Q: The target is a bacterial zinc-ribbon domain-containing protein: MRTPAGTECRHYYEDFNRGRQTQECRLIKANTRSLPWTPPLCAKCRVPDVLRANGSPHLRLELTVRKRFGLFTALELTGYCGRHGRPVPDLMRGCEACAAED

The starting binder is a nanobody, numbered sequentially along its chain: EVQLVESGGGLVQPGRSLTLSCAASGFTFSPSPMGWYRQAPGKQRELVAAIRDGRTNYADSVKGRFTISRDNAKNSIYLQMNSLRPEDTALYYCAAPFDEGYKYKDYWGQGTQVTVSS

In silico complex, binder last:
């Protein structure tokens, strides 16, 4: 769905029908180590860019909200390859092992 | 390379004042958040004060006594420490989180020692 920041993100969900006021990021909702998601966080989120650049069905993302310096919230985005079970340090480039398997 | 250099620490008597300085280089200084942490022997490092865009945050233990400030022209932050107590004795670190795209990396100085004793 289109995020509050105006970008398309498949992990963003909203429902305002019939008096409901639901907004969530499903990546953060699934992450029990994260602070709660808030709508302004989408303005600085790199997930939409990663998904456009790296369409691998094996990419598994973890998005975490952290409070830094007691003053601001920051996003931490990490990922791993579900096929090869290893971290993907450059999410835009994707898993090197997947790229090597032709 | 990001560098943070603290200065202004020393030995002072209780009730006196000190000003710490931190000069930053190797990144776009404004509007980056910055702060001061301290670590006393045998204790965990704790946040003392932070500043971003004129907004500040202070540890409860220093609120009303310490003031963080920022001079963007000098790429520096300062910590004015008034009414110093023996409990303020610690190694004081300047810190800056730097946005590396997917996460922030914290940069730390080497620290400057503040000792408050009779």
């Amino acid at each position: 769905m289109r995020t509050p920041a105006g970008t398309e993100c498949r992990h963003y969900y909203e429902d305002f029908n019939r008096g409901r006021q639901t907004q969530e990021c499903r990546l953060i909702k699934a992450n029990t180590r994260s602070l709660p998601w808030t709508p302004p966080l989408c303005a600085k989120c790199r997930v939409p860019d990663v998904l456009r650049a790296n369409g691998s069905p094996h990419l598994r993302l973890e998005l975490t909200v952290r409070k830094r310096f007691g003053l601001f919230t920051a996003l931490e985005l990490t990922g791993y390859c579900g096929r090869h079970g290893r971290p993907v340090p450059d999410l835009m480039r994707g898993c090197e092992a997947c790229a090597a398997e032709d | 390379e990001v560098q943070l250099v603290e200065s202004g620490g020393g030995l002072v008597q209780p009730g006196r004042s000190l000003t710490l300085s931190c000069a930053a280089s190797g990144f776009t200084f404004s509007p980056s958040p910055m702060g001061w942490y301290r670590q006393a022997p045998g204790k965990q490092r704790e946040l003392v004060a932070a500043i971003r865009d004129g907004r500040t945050n202070y540890a409860d233990s220093v609120k009303g006594r310490f003031t963080i400030s920022r001079d963007n022209a000098k790429n520096s932050i300062y910590l004015q420490m008034n009414s110093l107590r023996p409990e303020d004795t610690a190694l004081y670190y300047c810190a800056a989180p730097f946005d590396e795209g997917y996460k922030y990396k914290d940069y730390w100085g080497q620290g400057t020692q503040v000792t408050v004793s009779s």

A: All structures and binding effects here are computed, not measured, and may be mistaken.

Q: The first variant combines p.Pro33Ala, p.Asn57Tyr and p.Asp99Tyr. In the binder, CDR1's Pro33 rests on target Phe72, CDR2's Asn57 touches target Gly70 and Leu71 and hydrogen-bonds to the Phe69 and Gly70 backbone, and CDR3's Asp99 has no stable partner. What happens?

A: It is a far poorer predicted binder, so the starting design remains the parent sequence. No reliable binding arrangement emerges to show which substitution is responsible.

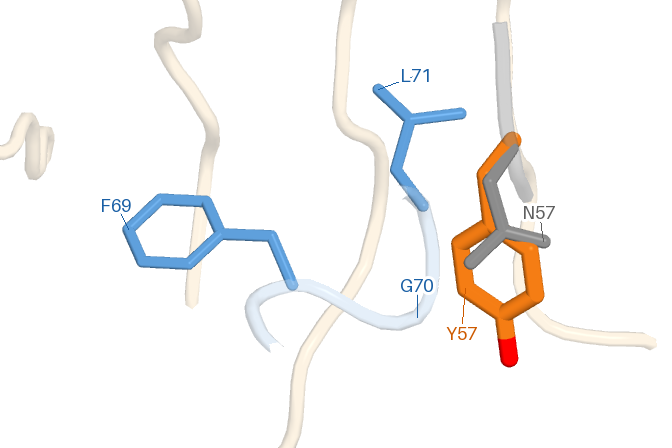
Binder p.Asn57Tyr near target Phe69, Gly70 and Leu71, with the old side chain gray, the new one orange and target residues blue. Only one of the repeated predictions is pictured each time, with dashes for its possible hydrogen bonds; the description keeps to bonds found in a majority of the models.

Q: What about p.Pro33Tyr, p.Tyr102His and p.Tyr104Asp? Pro33 meets target Phe72. In CDR3, Tyr102 lies against target Arg46, Val50, Leu77 and Leu91, and Tyr104 against target Phe72 and Ala74.

A: The modelled interaction gets much weaker, and the nanobody cannot be placed with confidence. Smaller, more polar CDR3 residues may cover these largely nonpolar patches poorly.

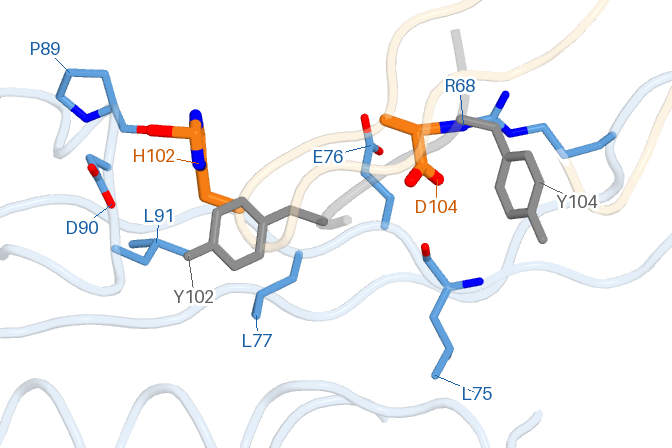
Binder p.Tyr102His and p.Tyr104Asp with target Arg68, Leu77 and Leu91.

Q: And p.Pro33Ala, p.Asp99Tyr and p.Tyr104Leu, replacing two neighbours of target Phe72 and the unpartnered aspartate?

A: This is a better predicted binder and becomes the parent sequence. Ala33 touches target Phe69 and Phe72, Tyr99 hydrogen-bonds to the target's Leu75 backbone, and Leu104 leans on target Arg68. These gains may outweigh losses elsewhere, including Tyr102's backbone pairing with target Leu77, but no single substitution can take the credit.

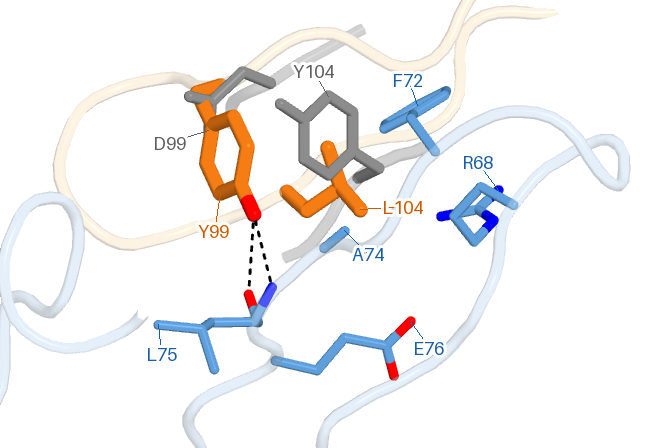
Binder p.Tyr104Leu and p.Asp99Tyr with target Arg68, Phe72 and Leu75.

Q: Next come p.Pro97Asn, p.Tyr99Asp and p.Leu104Tyr. CDR3's Pro97 sits against target Phe69 and Phe72, while Tyr99 and Leu104 meet target Leu75 and Arg68.

A: Together they are expected to hurt. The geometry is uncertain, but losing Tyr99's hydrogen bond and putting a polar amide beside two aromatic rings are plausible costs.

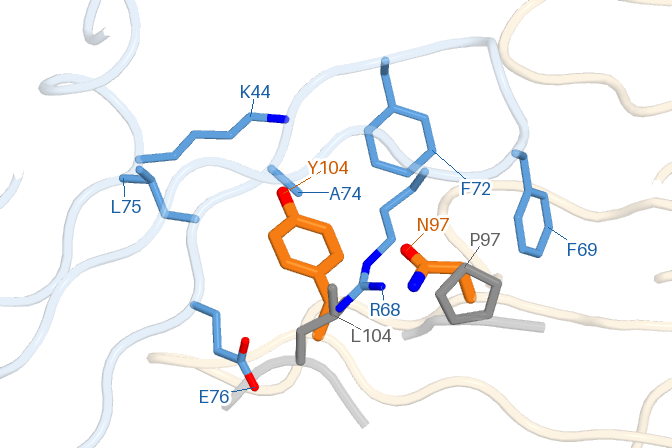
Binder p.Leu104Tyr and p.Pro97Asn with target Arg68, Phe69 and Phe72.

Q: How do p.Asn57Trp, p.Tyr102Glu and p.Asp106Gln fare? Asn57 bonds to the target's Phe69 backbone, Tyr102 covers target Leu77 and Leu91, and CDR3's Asp106 forms a salt bridge with target Arg68.

A: They are predicted to be very harmful, leaving no dependable model of the complex. Glutamine cannot keep the salt bridge, and glutamate probably suits the leucines badly.

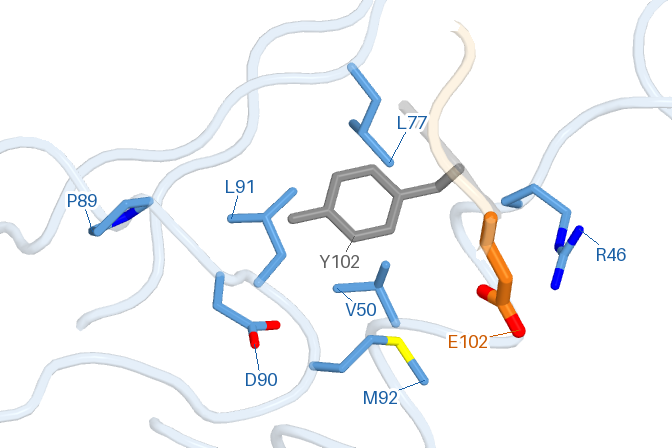
Binder p.Tyr102Glu with target Arg46, Leu77 and Leu91.

Q: What does p.Pro97Val do alone, where proline touches target Phe69 and Phe72?

A: The modelled interaction gets stronger, and the substitution is carried forward. Val97 lies against target Arg68 and Phe69, while binder Leu104 now also reaches target Ala74. Valine keeps the site nonpolar and may let the loop settle more freely than proline does.

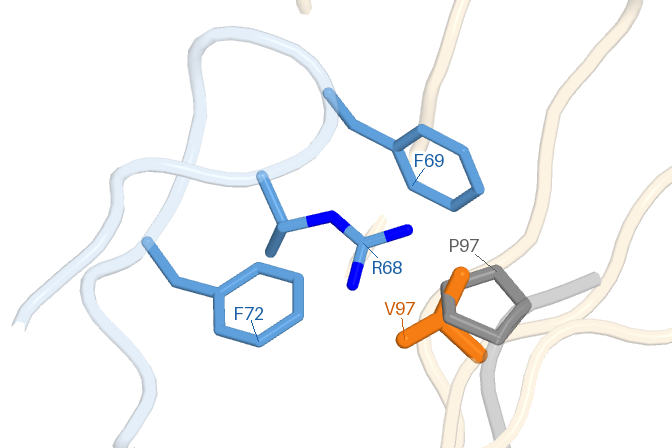
Binder p.Pro97Val with target Arg68, Phe69 and Phe72.

Q: Consider p.Tyr102Asp, p.Lys103Asn and p.Leu104Ser. Tyr102 occupies the patch around target Leu77, Lys103 bonds to the target's Pro89 backbone, and Leu104 touches target Arg68 and Ala74.

A: This variant is a much poorer predicted binder, with no trustworthy placement. Short polar side chains probably remove too much of CDR3's packing surface.

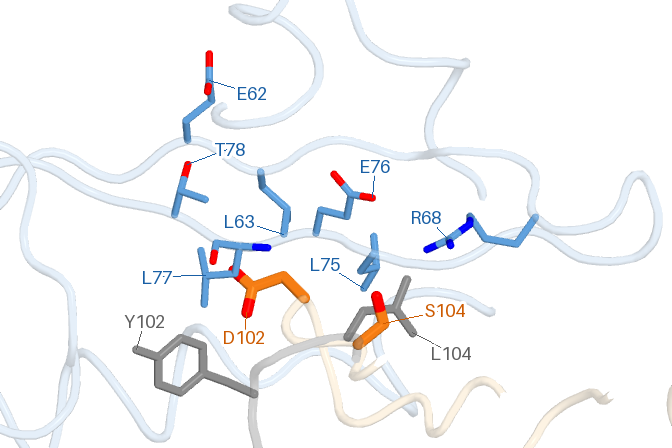
Binder p.Tyr102Asp and p.Leu104Ser with target Arg68, Glu76 and Leu77.

Q: What of p.Asn57Tyr, p.Phe98Tyr and p.Leu104Tyr? Asn57 contacts target Phe69 through Leu71, CDR3's Phe98 has no lasting contact, and Leu104 meets target Arg68 and Ala74.

A: They are expected to hurt badly. The complex is too uncertain for contacts to explain why.

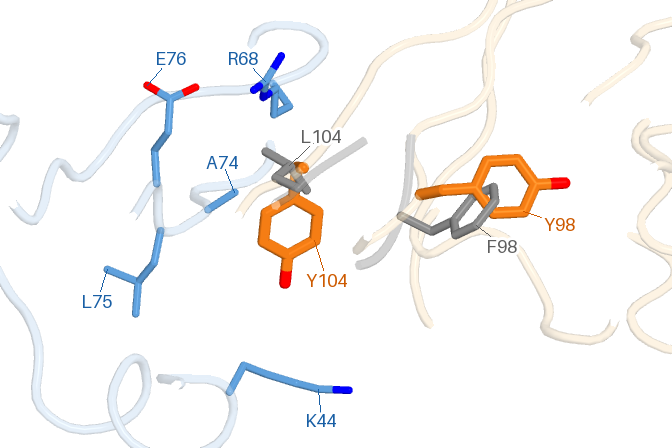
Binder p.Leu104Tyr and p.Phe98Tyr with target Lys44, Arg68 and Ala74.

Q: And p.Asn57Tyr by itself? The asparagine bonds to the target's Phe69 backbone and touches its Gly70 and Leu71.

A: The modelled interaction gets far weaker. Tyr57 still touches target Gly70 and Leu71 but lacks the hydrogen bond. Binder Val97 also loses target Arg68, and binder Leu104 loses target Ala74, so in this parent sequence the larger ring may disturb the wider fit.

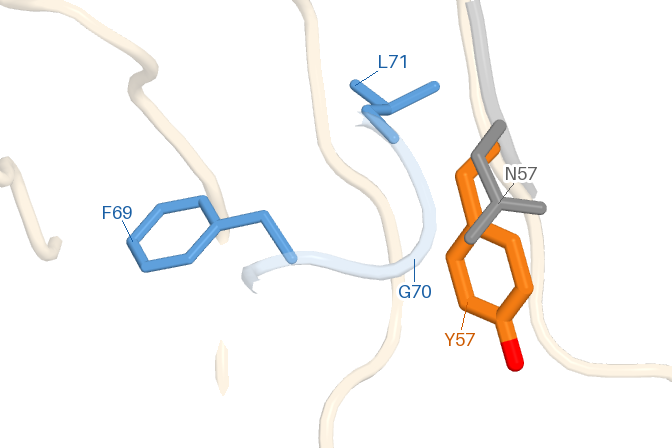
Binder p.Asn57Tyr with target Phe69, Gly70 and Leu71.

Q: Another variant has p.Ser32Ile, p.Asn57Tyr and p.Phe98Val. Asn57 has those same contacts, and neither CDR1's Ser32 nor Phe98 consistently touches the target. How does it do?

A: The combination is predicted to be helpful, and all three enter the parent sequence. Tyr57 rests on target Leu71, Ile32 only grazes target Ala74, and Val98 has no regular partner. Elsewhere, binder Arg52 bonds to the target's Thr73 backbone, binder Asp53 forms a salt bridge with target Lys44, and Tyr99 packs against target Leu75, though Tyr102 loses hydrogen bonds to target Pro89 and Leu91. Since Tyr57 alone is predicted to hurt, one or both companions probably adjust how the loops sit.

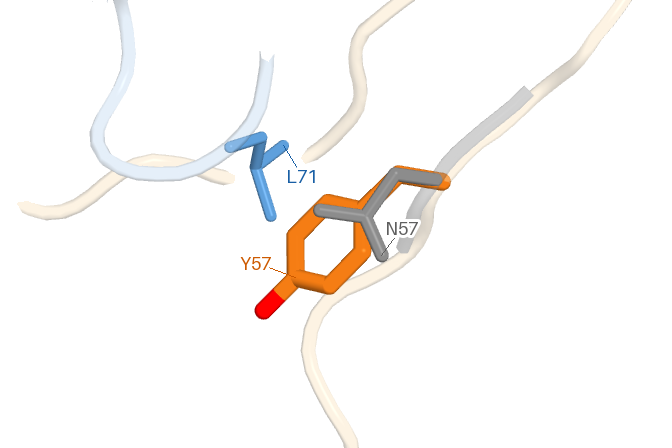
Binder p.Asn57Tyr with target Leu71.

Q: What follows from p.Ala50Tyr, p.Arg52Phe and p.Val97Gln? CDR2's Ala50 and CDR3's Val97 both touch target Phe69, and Arg52 engages target Phe72 and Thr73.

A: The result is a far poorer predicted binder with no clear docking position. Larger residues may crowd target Phe69, and phenylalanine cannot supply arginine's side-chain hydrogen bond.

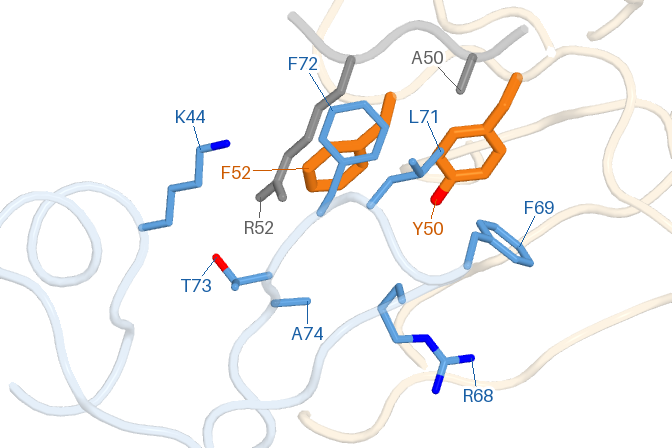
Binder p.Arg52Phe and p.Ala50Tyr with target Phe69, Phe72 and Thr73.

Q: Take p.Ile32Ser, p.Tyr102Asp and p.Leu104Pro. Ile32 brushes target Ala74, Tyr102 pairs backbones with target Leu77, and Leu104's backbone now bonds to target Glu76.

A: These are predicted to be very harmful. No reliable structure shows why, but proline lacks a backbone hydrogen to donate, and aspartate cannot pack like a ring.

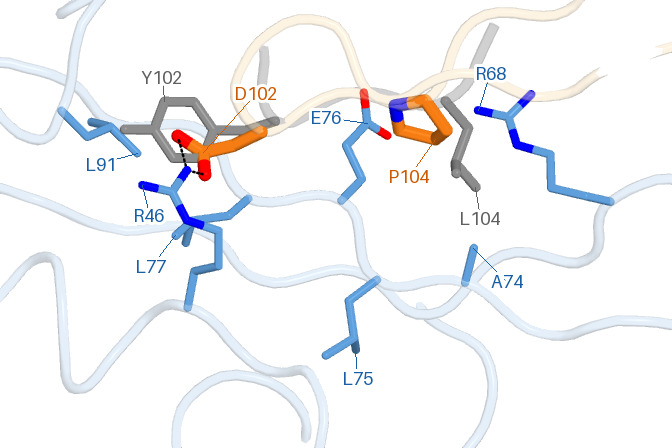
Binder p.Tyr102Asp and p.Leu104Pro with target Arg46, Glu76 and Leu77.

Q: How about p.Ala96Tyr, p.Val97Asn and p.Tyr102Gln in CDR3? Ala96 skims target Phe69, Val97 meets target Arg68 and Phe69, and Tyr102 covers the target's Leu77 patch.

A: The modelled interaction weakens greatly, and the binder's position is unresolved. Polar amides at two packing sites could be responsible, as could the bulk at 96.

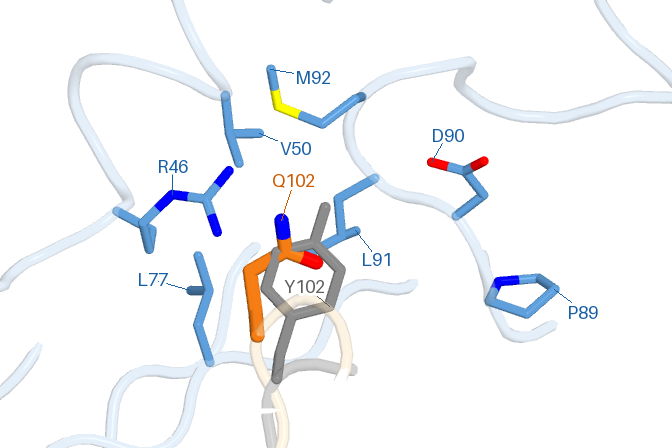
Binder p.Tyr102Gln with target Arg46, Val50, Leu77 and Leu91.

Q: What about p.Tyr99Asp alone? Tyr99 lies against target Leu75 and bonds to its backbone.

A: Restoring the starting residue is expected to hurt greatly, and no convincing complex forms. Aspartate is probably too short and too polar to replace either interaction.

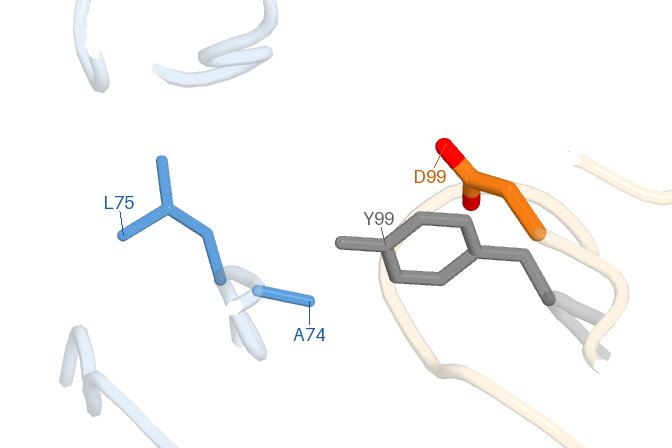
Binder p.Tyr99Asp with target Ala74 and Leu75.

Q: And p.Leu104Ile, where leucine touches target Arg66, Arg68, Ala74 and Glu76?

A: It gives a much poorer predicted binder. Ile104 loses target Arg66 but keeps the rest, including its backbone bond to target Glu76. Branching nearer the backbone may fit less well, though the contacts hardly explain so large an effect.

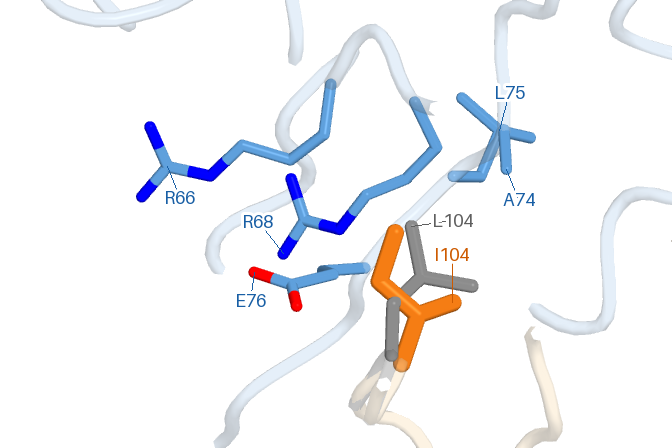
Binder p.Leu104Ile with target Arg66, Arg68, Ala74 and Glu76.

Q: What does p.Tyr57Trp do, given that Tyr57 rests on target Leu71?

A: It is predicted to be harmless but no real gain, so the parent sequence keeps tyrosine. Trp57 touches the same leucine, and its extra ring apparently adds little.

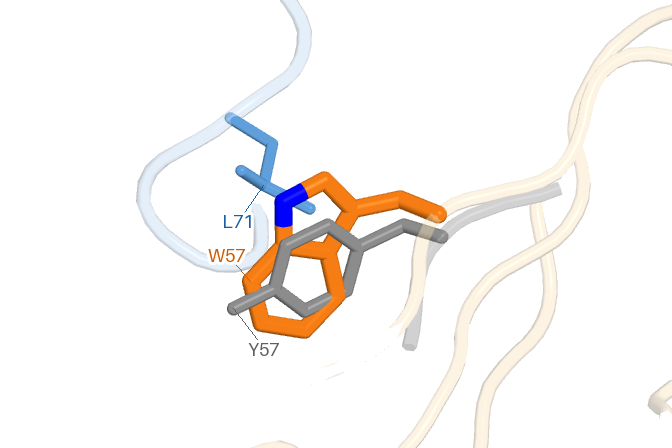
Binder p.Tyr57Trp with target Leu71.

Q: Next are p.Ile51Thr, p.Tyr57Phe and p.Tyr102Arg. CDR2's Ile51 has no persistent contact, Tyr57 meets target Leu71, and Tyr102 touches target Arg46, Val50, Leu77 and Leu91.

A: The modelled interaction gets much weaker. Thr51 grazes target Phe72, and Phe57 keeps target Leu71. Arg102 retains the backbone pairing with target Leu77, but loses target Val50 and Leu91 and brings positive charge close to target Arg46. Repulsion and lost packing are likely contributors, though neither is isolated.

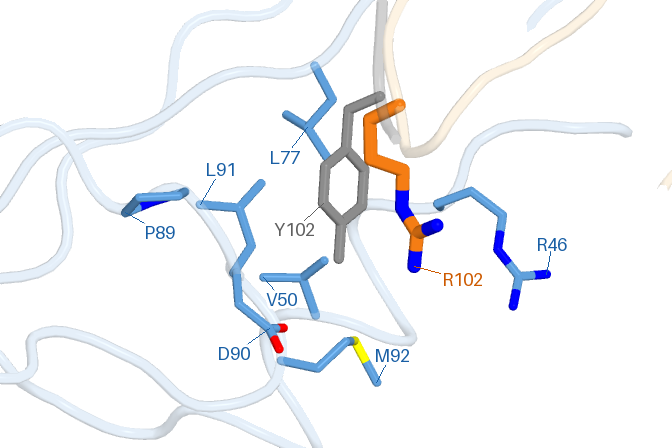
Binder p.Tyr102Arg with target Arg46, Val50, Leu77 and Leu91.

Q: And p.Ala50Gln, p.Tyr102Arg and p.Asp106Ala, whose old residues meet target Phe69, the Leu77 patch and Arg68, respectively?

A: This set is predicted to be harmful. The nanobody docks differently, with Gln50 bonding to target Tyr80, Arg102 pairing with target Glu76, and Ala106 brushing target Gly85 through Pro87. Changing three anchoring residues at once may disfavor the original arrangement.

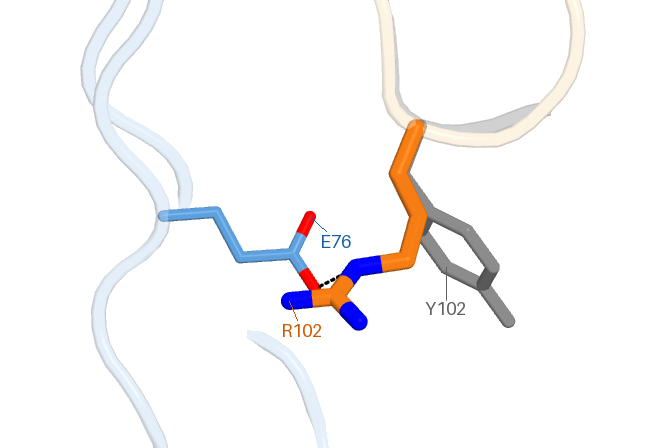
Binder p.Tyr102Arg with target Glu76.

Q: How does p.Tyr99Met fare, replacing the ring that touches and hydrogen-bonds to target Leu75?

A: The variant is a poorer predicted binder. Met99 makes only glancing contact with that leucine and no hydrogen bond, and binder Arg52 ends up near the like-charged target Lys44. Together with the aspartate result, this suggests that both tyrosine's ring and its hydroxyl matter.

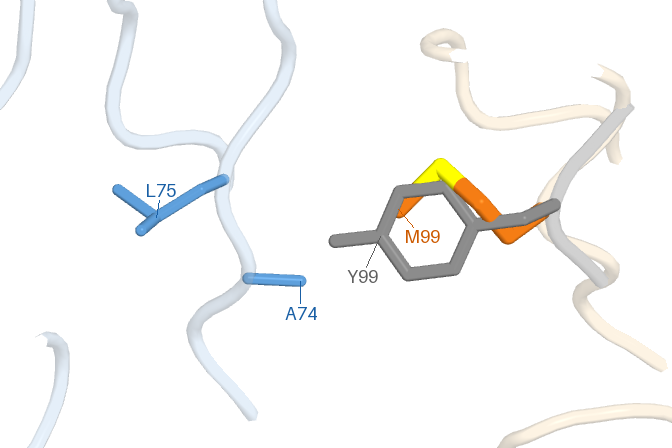
Binder p.Tyr99Met with target Ala74 and Leu75.

Q: Which design comes out best overall?

A: It carries p.Ser32Ile, p.Pro33Ala, p.Asn57Tyr, p.Pro97Val, p.Phe98Val, p.Asp99Tyr and p.Tyr104Leu. It is a far better predicted binder than the start, with a confidently modelled interface. Its sequence is: EVQLVESGGGLVQPGRSLTLSCAASGFTFSPIAMGWYRQAPGKQRELVAAIRDGRTYYADSVKGRFTISRDNAKNSIYLQMNSLRPEDTALYYCAAVVYEGYKLKDYWGQGTQVTVSS

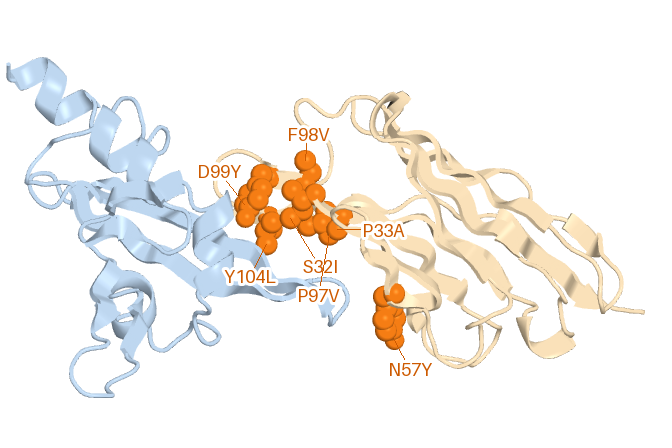
The whole final complex, with the target pale blue, the binder pale orange and side chains that differ from the start as orange spheres.

Q: What does this target want from a binder?

A: The predictions favor a largely nonpolar cradle for target Phe69, built from the binder's framework Tyr37 and Leu47 and its compact Ala50, Ala95 and Val97. Binder Ala33 and Arg52 cover target Phe72. Tyrosine or tryptophan at binder position 57 suits target Leu71, though only in the variants that carry Ile32 and Val98.

Along CDR3, they favor tyrosine at 99 to reach the target's Leu75 backbone, tyrosine at 102 to cover target Arg46, Val50, Leu77 and Leu91, and leucine rather than isoleucine at 104. Binder Asp53 and Asp106 supply negative charge opposite target Lys44 and Arg68.

They disfavor aspartate or methionine at 99. Variants with bulk at 50, polar residues at 97, or any tested replacement of Tyr102 or Asp106 are also poorer predicted binders, although those substitutions always come with others, so their individual costs remain inferred.